User: The target is a terpene synthase from Chitinophaga, possibly one domain of it: MATDSLDITANIPLSDEVFSDEKVQRITQICRNTICFANDLFSLGKEMAHSHLGAEFNLVTILVRERDLSIESAIYEAVAIHDQSVENFIKISEQIYRFDEKTNRLLEKYVAAMGFLMKGNIDWSTKDIIRYPHI

The starting binder is a nanobody, numbered sequentially along its chain: QVQLVESGGGLVQPGGSLRLSCAASGFTIRSADMYWVRQAPGKGPEWLSHMEAFLGDTKYTDSVKGRFTISRDNAKNTLYLQMNSLKPDDTAVYYCVAIRVLHIGSEYWGQGTQVTVSS

Backbone model:
Amino acid sequence: MATDSLDITANIPLSDEVFSDEKVQRITQICRNTICFANDLFSLGKEMAHSHLGAEFNLVTILVRERDLSIESAIYEAVAIHDQSVENFIKISEQIYRFDEKTNRLLEKYVAAMGFLMKGNIDWSTKDIIRYPHI
Amino acid sequence: QVQLVESGGGLVQPGGSLRLSCAASGFTIRSADMYWVRQAPGKGPEWLSHMEAFLGDTKYTDSVKGRFTISRDNAKNTLYLQMNSLKPDDTAVYYCVAIRVLHIGSEYWGQGTQVTVSS
Repeated sequence: MATDSLDITANIPLSDEVFSDEKVQRITQICRNTICFANDLFSLGKEMAHSHLGAEFNLVTILVRERDLSIESAIYEAVAIHDQSVENFIKISEQIYRFDEKTNRLLEKYVAAMGFLMKGNIDWSTKDIIRYPHI
Repeated sequence: QVQLVESGGGLVQPGGSLRLSCAASGFTIRSADMYWVRQAPGKGPEWLSHMEAFLGDTKYTDSVKGRFTISRDNAKNTLYLQMNSLKPDDTAVYYCVAIRVLHIGSEYWGQGTQVTVSS
């Protein structure tokens, strides 16, 4: 998954009990989904120009096809989907500090690491766009 | 819907202190990179201090390090700048800036608050 590919959260030693918590699992999956939504938004130009296969499974392309939207309207909707996922991550992440003090400190670092993964993915993607402004 | 409102500026004598506040609405400051920026007349903006999203690590430019302290109260969704040992060179409009680092296209500026350090 996207969090596995960046390995930033692998160094935070959550116990199996804590990692299995329903809300901890939910924010972990939201982080993965959010990265996928961002990737679809930032890679659209490359996928349209360099690979048709990627474009077929891109969220924006799917919105154009399934909802009969212009490319511009589909981009706005994909941004809304991405940003709603971010809001859910933030909201649920505030609800996980129900363990002992040591565990809650580890969870603060876990939430921050997922935040850095999502931020770093955006920063990396916009850096690529800057390097290829006419794609 | 996103709004930043600065307050606490004013006229103060050299050596004095002020505390600036930035009340945020429409987003959670815990999840944003927060900055204080000032702009003196005829000069470009100077980025003074940074509070990093989530863990709240802080950084300062050399000109204010040791004199200014950035802090936040996540329960009140408010950012602060404690300014001590003020100098005439600190005279500027002070802005609160938020970058919602997880959202796309998400840089926001407040209206600014005037700080004047003068005898």

Model: All structures and outcomes here are computed predictions; no affinity is measured.

User: The first round makes the binder substitutions Leu102→Val and His103→Asn in CDR3. Leu102 packs against target Val86, Phe89, Gly115, Met118 and Lys119; His103 touches Asp83 and Val86 and hydrogen-bonds to Glu87. How does predicted affinity compare?

Model: It is far lower, with no reliable pose. The smaller side chains may leave this helical surface poorly filled.

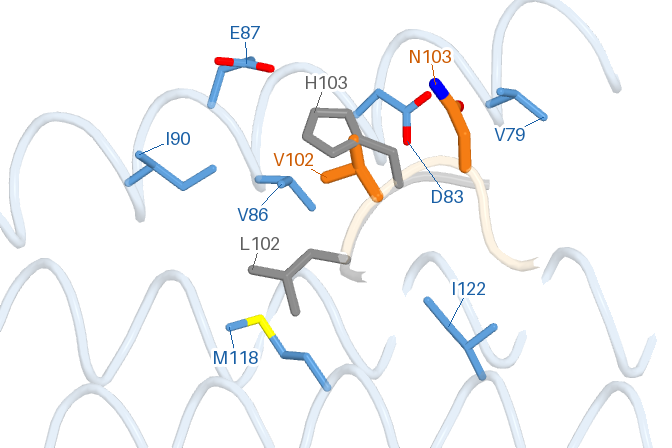
Leu102→Val and His103→Asn overlaid on the earlier pose near Asp83, Val86 and Glu87, with old side chains gray, new ones orange and target residues blue. Dashes in these pictures mark polar contacts in a single prediction; some don't hold up in repeat predictions, and the text doesn't count them.

User: Next come Glu52→Asp, Val101→Pro and Leu102→Pro. Glu52 touches target Phe116, Val101 touches Lys119, and Leu102 covers the Val86 patch. Where does this variant land?

Model: Far below the incumbent, still the starting design, and its placement is uncertain. Consecutive prolines may distort CDR3, though no substitution is isolated.

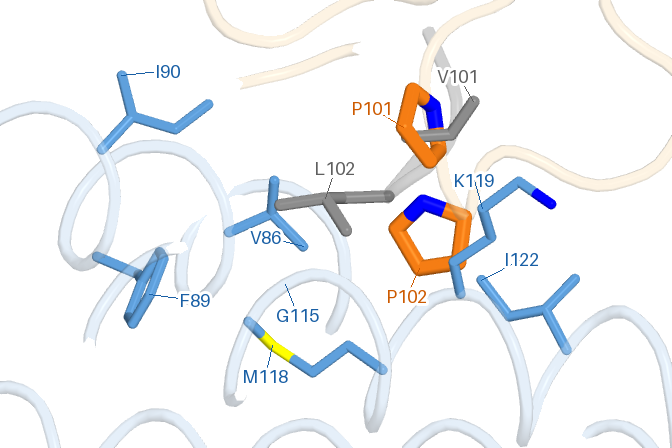
Val101→Pro and Leu102→Pro overlaid on the earlier pose near Val86, Met118 and Lys119.

User: Do Ser31→Phe, Leu102→Ile and Ile104→Trp improve predicted binding? Ser31 touches target Ile90, Leu102 the Val86 patch, and Ile104 Phe42, Val79 and His82, with a backbone hydrogen bond to Asp83.

Model: No, they are a regression. No dependable pose emerges, so crowding by the aromatic rings is only a guess.

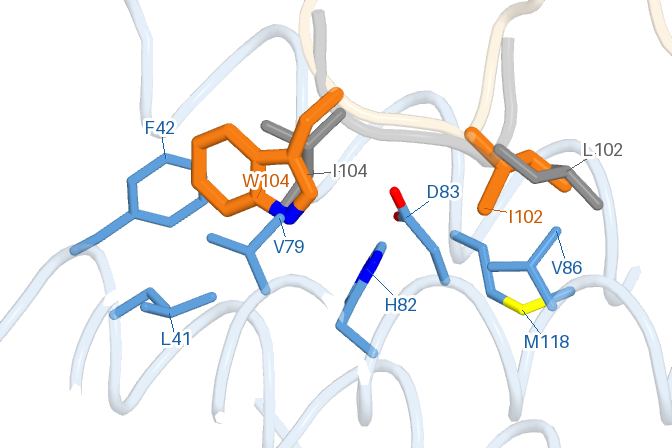
Leu102→Ile and Ile104→Trp near Phe42, Val79, His82 and Val86.

User: Thr28 grazes target Ile90 and Glu94, Arg30 hydrogen-bonds to Tyr97, and Leu102 still covers Val86. Can Thr28→Arg, Arg30→Phe and Leu102→Trp out-bind the incumbent in the predictions?

Model: Yes, and all three carry forward. Arg28 packs against target Ile90 and forms a salt bridge with Glu94, Phe30 rests on Val111 and Ala112, and Trp102 meets His82, Val86, Met118 and Lys119. Charge pairing and nonpolar burial could both contribute.

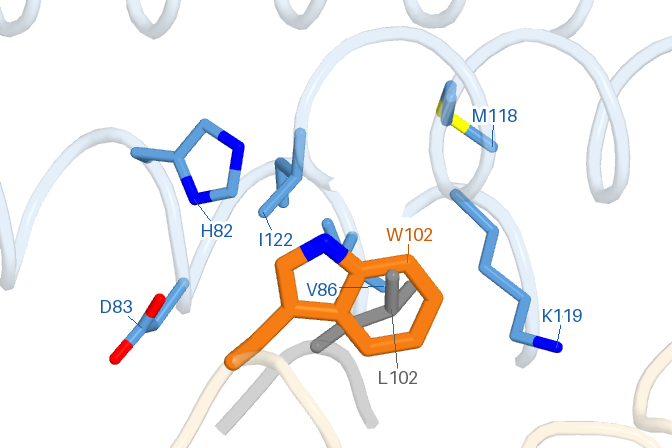
Leu102→Trp near His82, Val86 and Met118, with the old binder overlaid on the new pose.

User: Would Phe30→Ile, at the CDR1 contact with target Val111 and Ala112, strengthen the modelled grip?

Model: No, it weakens it greatly, leaving no reliable pose. Isoleucine is also hydrophobic, so the ring's reach or flat shape probably matters.

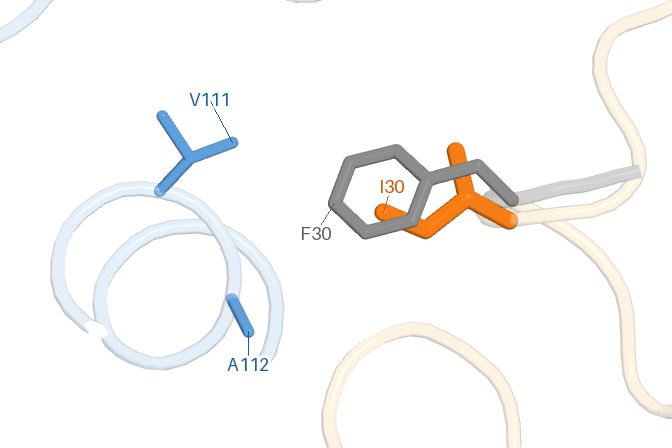
Phe30→Ile beside Val111 and Ala112.

User: Imagine Phe30→His, Tyr35→Glu and Arg100→Val together. Phe30 covers target Val111 and Ala112, Tyr35 touches Pro133 and Ile135, and Arg100 pairs with Glu87. How does affinity compare?

Model: It is predicted to be much lower, and the pose is unresolved. Adding polarity at two nonpolar contacts while removing a salt bridge offers several possible causes.

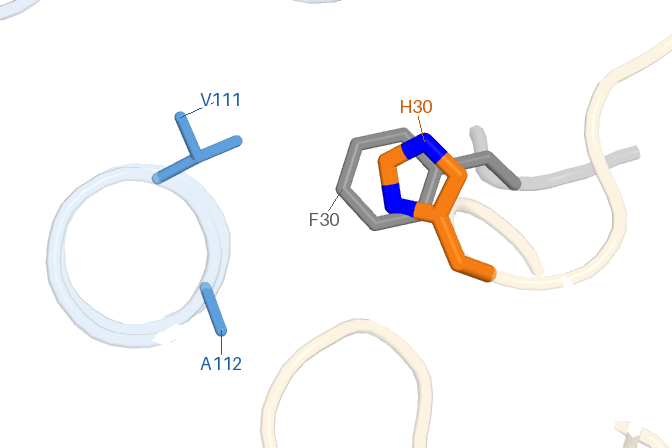
Phe30→His beside Val111 and Ala112.

User: Where do Leu55→Gly and Trp102→Phe land? Leu55, in CDR2, touches target Ala112 and Phe116; Trp102 touches His82, Val86, Met118 and Lys119.

Model: Below the incumbent. Phe102 keeps those contacts and adds target Ile122, but Gly55 makes no lasting contact and binder Phe54 loses Ala112. Reduced CDR2 packing may be responsible.

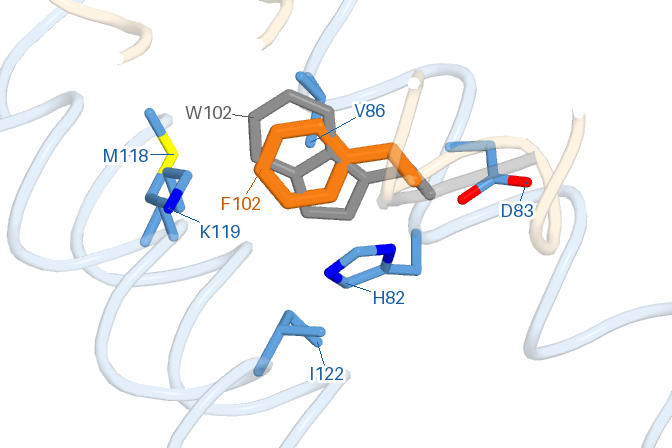
Trp102→Phe among His82, Val86, Met118 and Ile122.

User: Asp33 forms a salt bridge with target Lys119, and Lys59 lies against Ile135. Are Asp33→Gly and Lys59→Val an improvement?

Model: No, predicted binding declines. Val59 still reaches target Ile135, whereas Gly33 holds nothing steadily, making the lost charge pair the likelier cause.

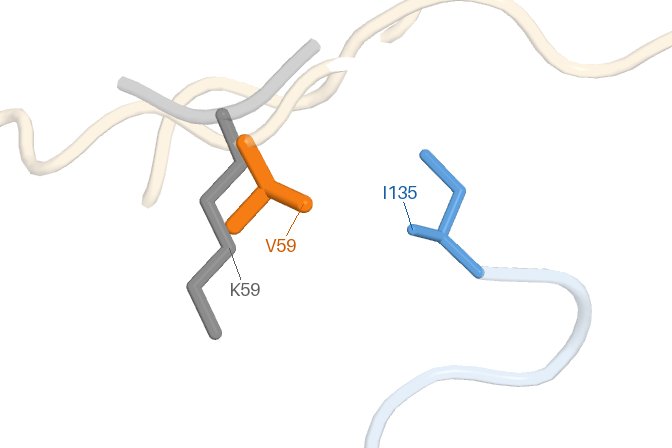
Lys59→Val beside Ile135.

User: Can Trp102→Tyr with His103→Leu beat the incumbent? Trp102 spans target His82, Val86, Met118 and Lys119, while His103 now touches only Asp83.

Model: Yes, by a wide predicted margin, and this becomes the incumbent. The pose shifts: Tyr102 touches target Asp83 and Val86 and hydrogen-bonds to Glu87, while Leu103 packs against Val79, His82 and Ile122, its backbone bonding to Asp83. Binder Ile104 gains target Tyr76 and Val79, though binder Arg100 loses its salt bridge. The pair seems to match polar to acidic and hydrophobic to hydrophobic.

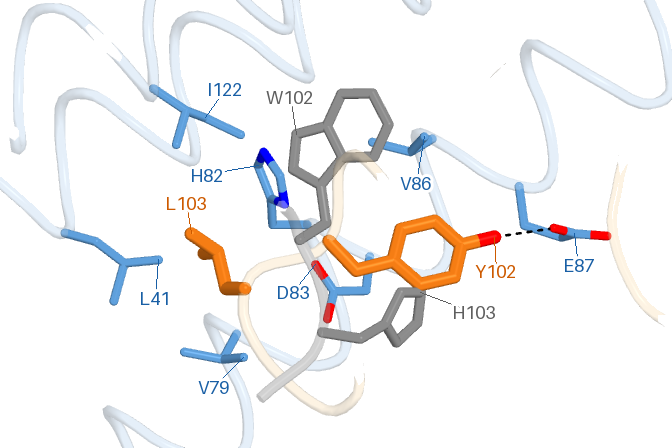
Trp102→Tyr and His103→Leu near Val79, His82, Asp83, Glu87 and Ile122.

User: Glu52 now forms a salt bridge with target Lys119. Would Glu52→Val tighten the grip?

Model: No, predicted binding stays about level, and Glu52 remains. Val52 only brushes target Phe116. The bridge seems dispensable, perhaps because binder Asp33 also pairs with that lysine.

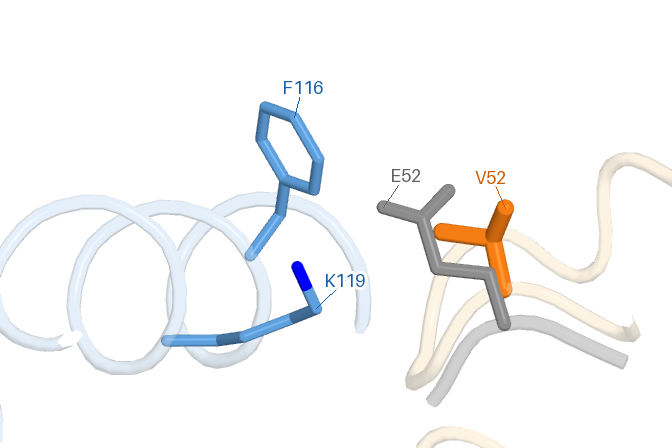
Glu52→Val near Phe116 and Lys119.

User: Suppose the binder takes Arg28→Lys and Tyr35→Lys. Arg28 touches target Ile90 and pairs with Glu94; Tyr35 touches Ile135. What happens to predicted affinity?

Model: It drops sharply. Lys28 keeps Ile90 and the salt bridge, but Lys35 finds no stable partner, and binder Trp47 and Ile99 lose target Pro133 and Tyr132. A charge may be unwelcome beside this hydrophobic loop.

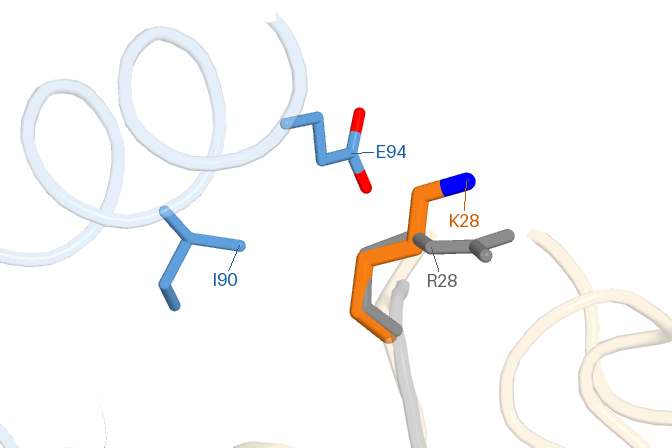
Arg28→Lys beside Ile90 and Glu94.

User: Where do Leu55→Pro, Ile99→Trp and Ser106→Trp place? Leu55 touches target Ala112 and Phe116, Ile99 packs against Tyr132, and Ser106 skims it.

Model: Far below the incumbent. The pose moves: Pro55 keeps only target Phe116, Trp99 meets Arg131 instead, and Trp106 has no consistent contact. Binder Asp33, Trp47 and Ile104 also lose packing, suggesting that the added bulk or the proline disturbs the wider fit.

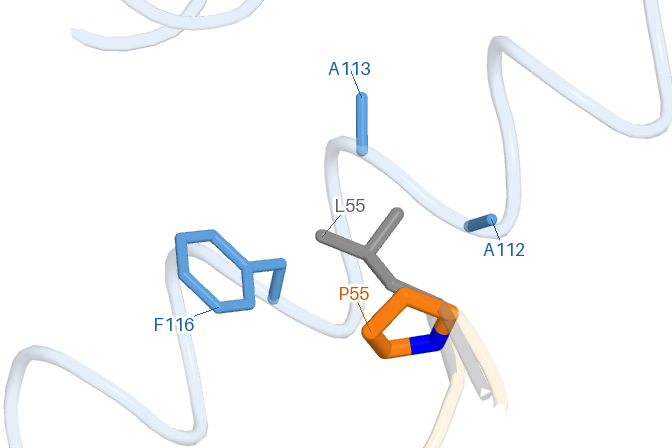
Leu55→Pro near Ala112, Ala113 and Phe116.

User: Tyr102 touches target Asp83 and Val86 and hydrogen-bonds to Glu87. Does Tyr102→His improve predicted binding?

Model: Yes, giving a new incumbent. His102 keeps the hydrogen bond and packs against both target acids, Asp83 and Glu87. A polar side chain able to carry positive charge plausibly suits them.

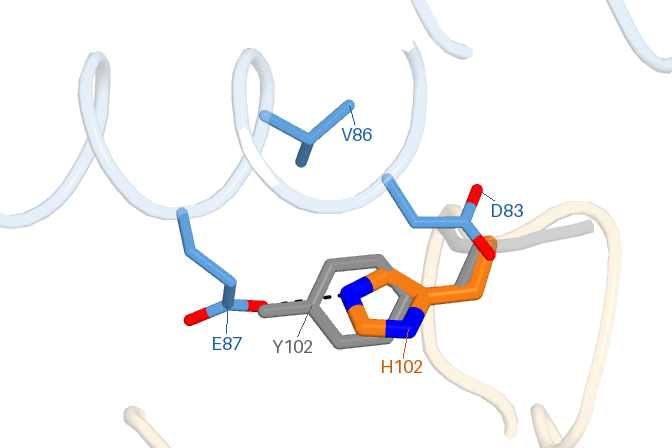
Tyr102→His near Asp83, Val86 and Glu87.

User: Can Ser31→Leu, Lys59→Val and Ile99→Leu do better? The original residues touch target Ile90, Ile135 and Tyr132, respectively.

Model: No, the prediction falls far short, without a trustworthy pose. No contacts are available to explain which substitution hurts.

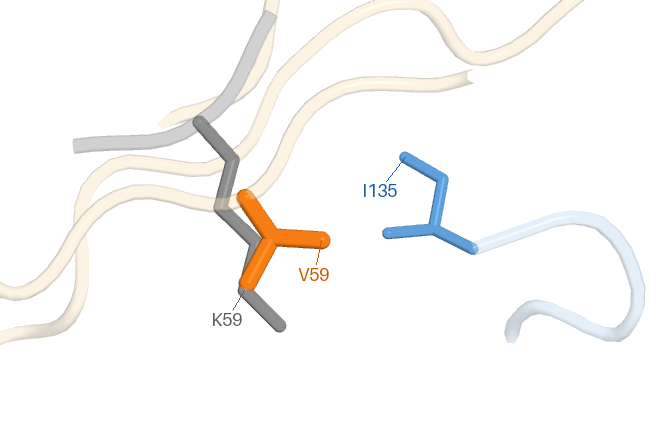
Lys59→Val next to Ile135.

User: Would Tyr35→Phe strengthen the hold? Tyr35 rests on target Ile135.

Model: No, predicted binding is roughly unchanged, so Tyr35 stays. Phe35 touches target Tyr132 and Ile135, suggesting that the ring suffices without the hydroxyl.

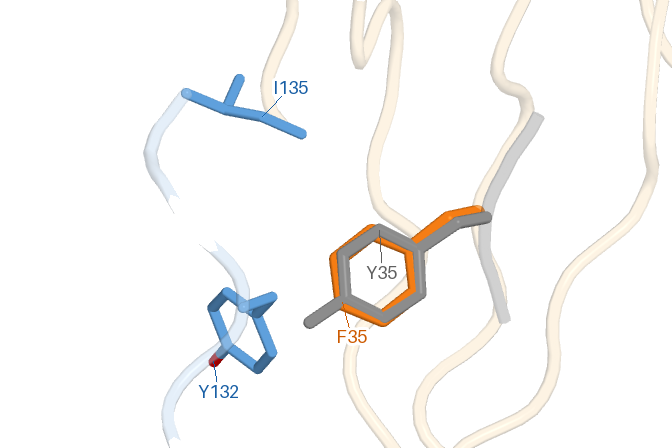
Tyr35→Phe beside Tyr132 and Ile135.

User: Imagine only His102→Lys, replacing the residue that touches target Asp83 and hydrogen-bonds to Glu87. How does predicted affinity compare?

Model: It is comparable, and His102 is retained. Lys102 touches only target Asp83, while binder Glu52 and Val101 gain Phe116 and Val86. Those contacts, or lysine's charge near the acids, may offset the missing hydrogen bond.

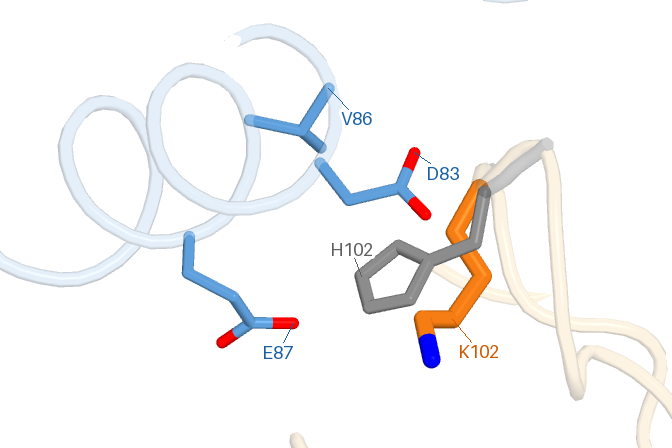
His102→Lys near Asp83, Val86 and Glu87.

User: Where do Val101→Ile, His102→Leu and Leu103→Tyr land? Val101 touches target Lys119, His102 the two acids, and Leu103 Phe42, Val79, His82 and Ile122, with a backbone bond to Asp83.

Model: Far below the incumbent. Ile101 adds target Asp123, Leu102 turns to Val86 and Met118, and Tyr103 touches Asp83 and bonds to Glu87. Binder Ile104 loses target Tyr76 and its backbone bond to Asp83. Vacating Leu103's largely hydrophobic site is probably costly.

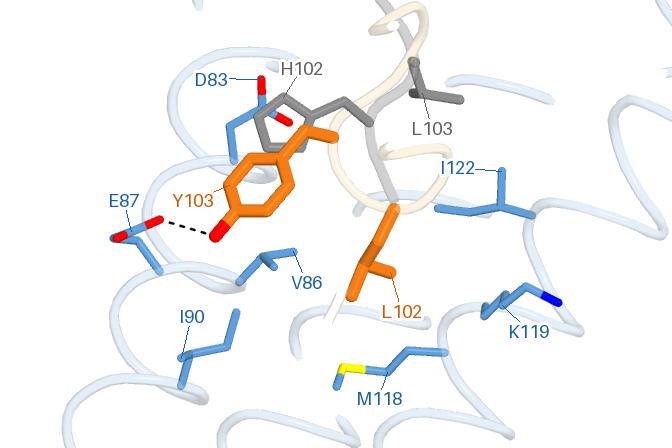
His102→Leu and Leu103→Tyr near Asp83, Val86, Glu87 and Met118, with the old binder overlaid on the new pose.

User: Which design is best overall, and what does this target want?

Model: The best carries Thr28→Arg, Arg30→Phe, Leu102→His and His103→Leu. It has a confidently modelled interface and is predicted to bind far better than the start: QVQLVESGGGLVQPGGSLRLSCAASGFRIFSADMYWVRQAPGKGPEWLSHMEAFLGDTKYTDSVKGRFTISRDNAKNTLYLQMNSLKPDDTAVYYCVAIRVHLIGSEYWGQGTQVTVSS

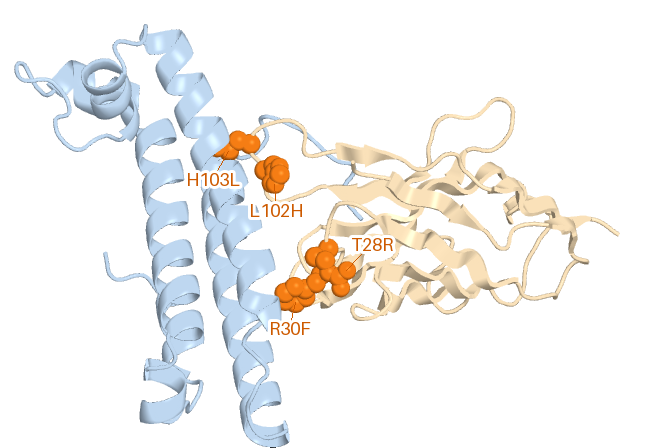
The final complex, with the target pale blue, the binder pale orange and side chains differing from the start as orange spheres.

In CDR3, the predictions favor histidine or lysine at 102 by target Asp83 and Glu87, followed by aliphatic Leu103 and Ile104, which pack around target Val79 and bond through their backbones to Asp83.

In CDR1, they favor phenylalanine at 30 over target Val111 and Ala112, and an aromatic ring at 35 against Ile135. Binder Arg28 and Asp33 supply complementary charges for target Glu94 and Lys119, and Leu55 covers Ala112 and Phe116, although none of these three is tested alone. Binder position 52 tolerates losing its charge.

The clearest substitution to avoid is Phe30→Ile. With less certainty, because they come in combinations, the predictions also disfavor charges at binder position 35, glycine at 33 or 55, prolines in the contact loops, and bulky aromatics at 99, 103 or 104.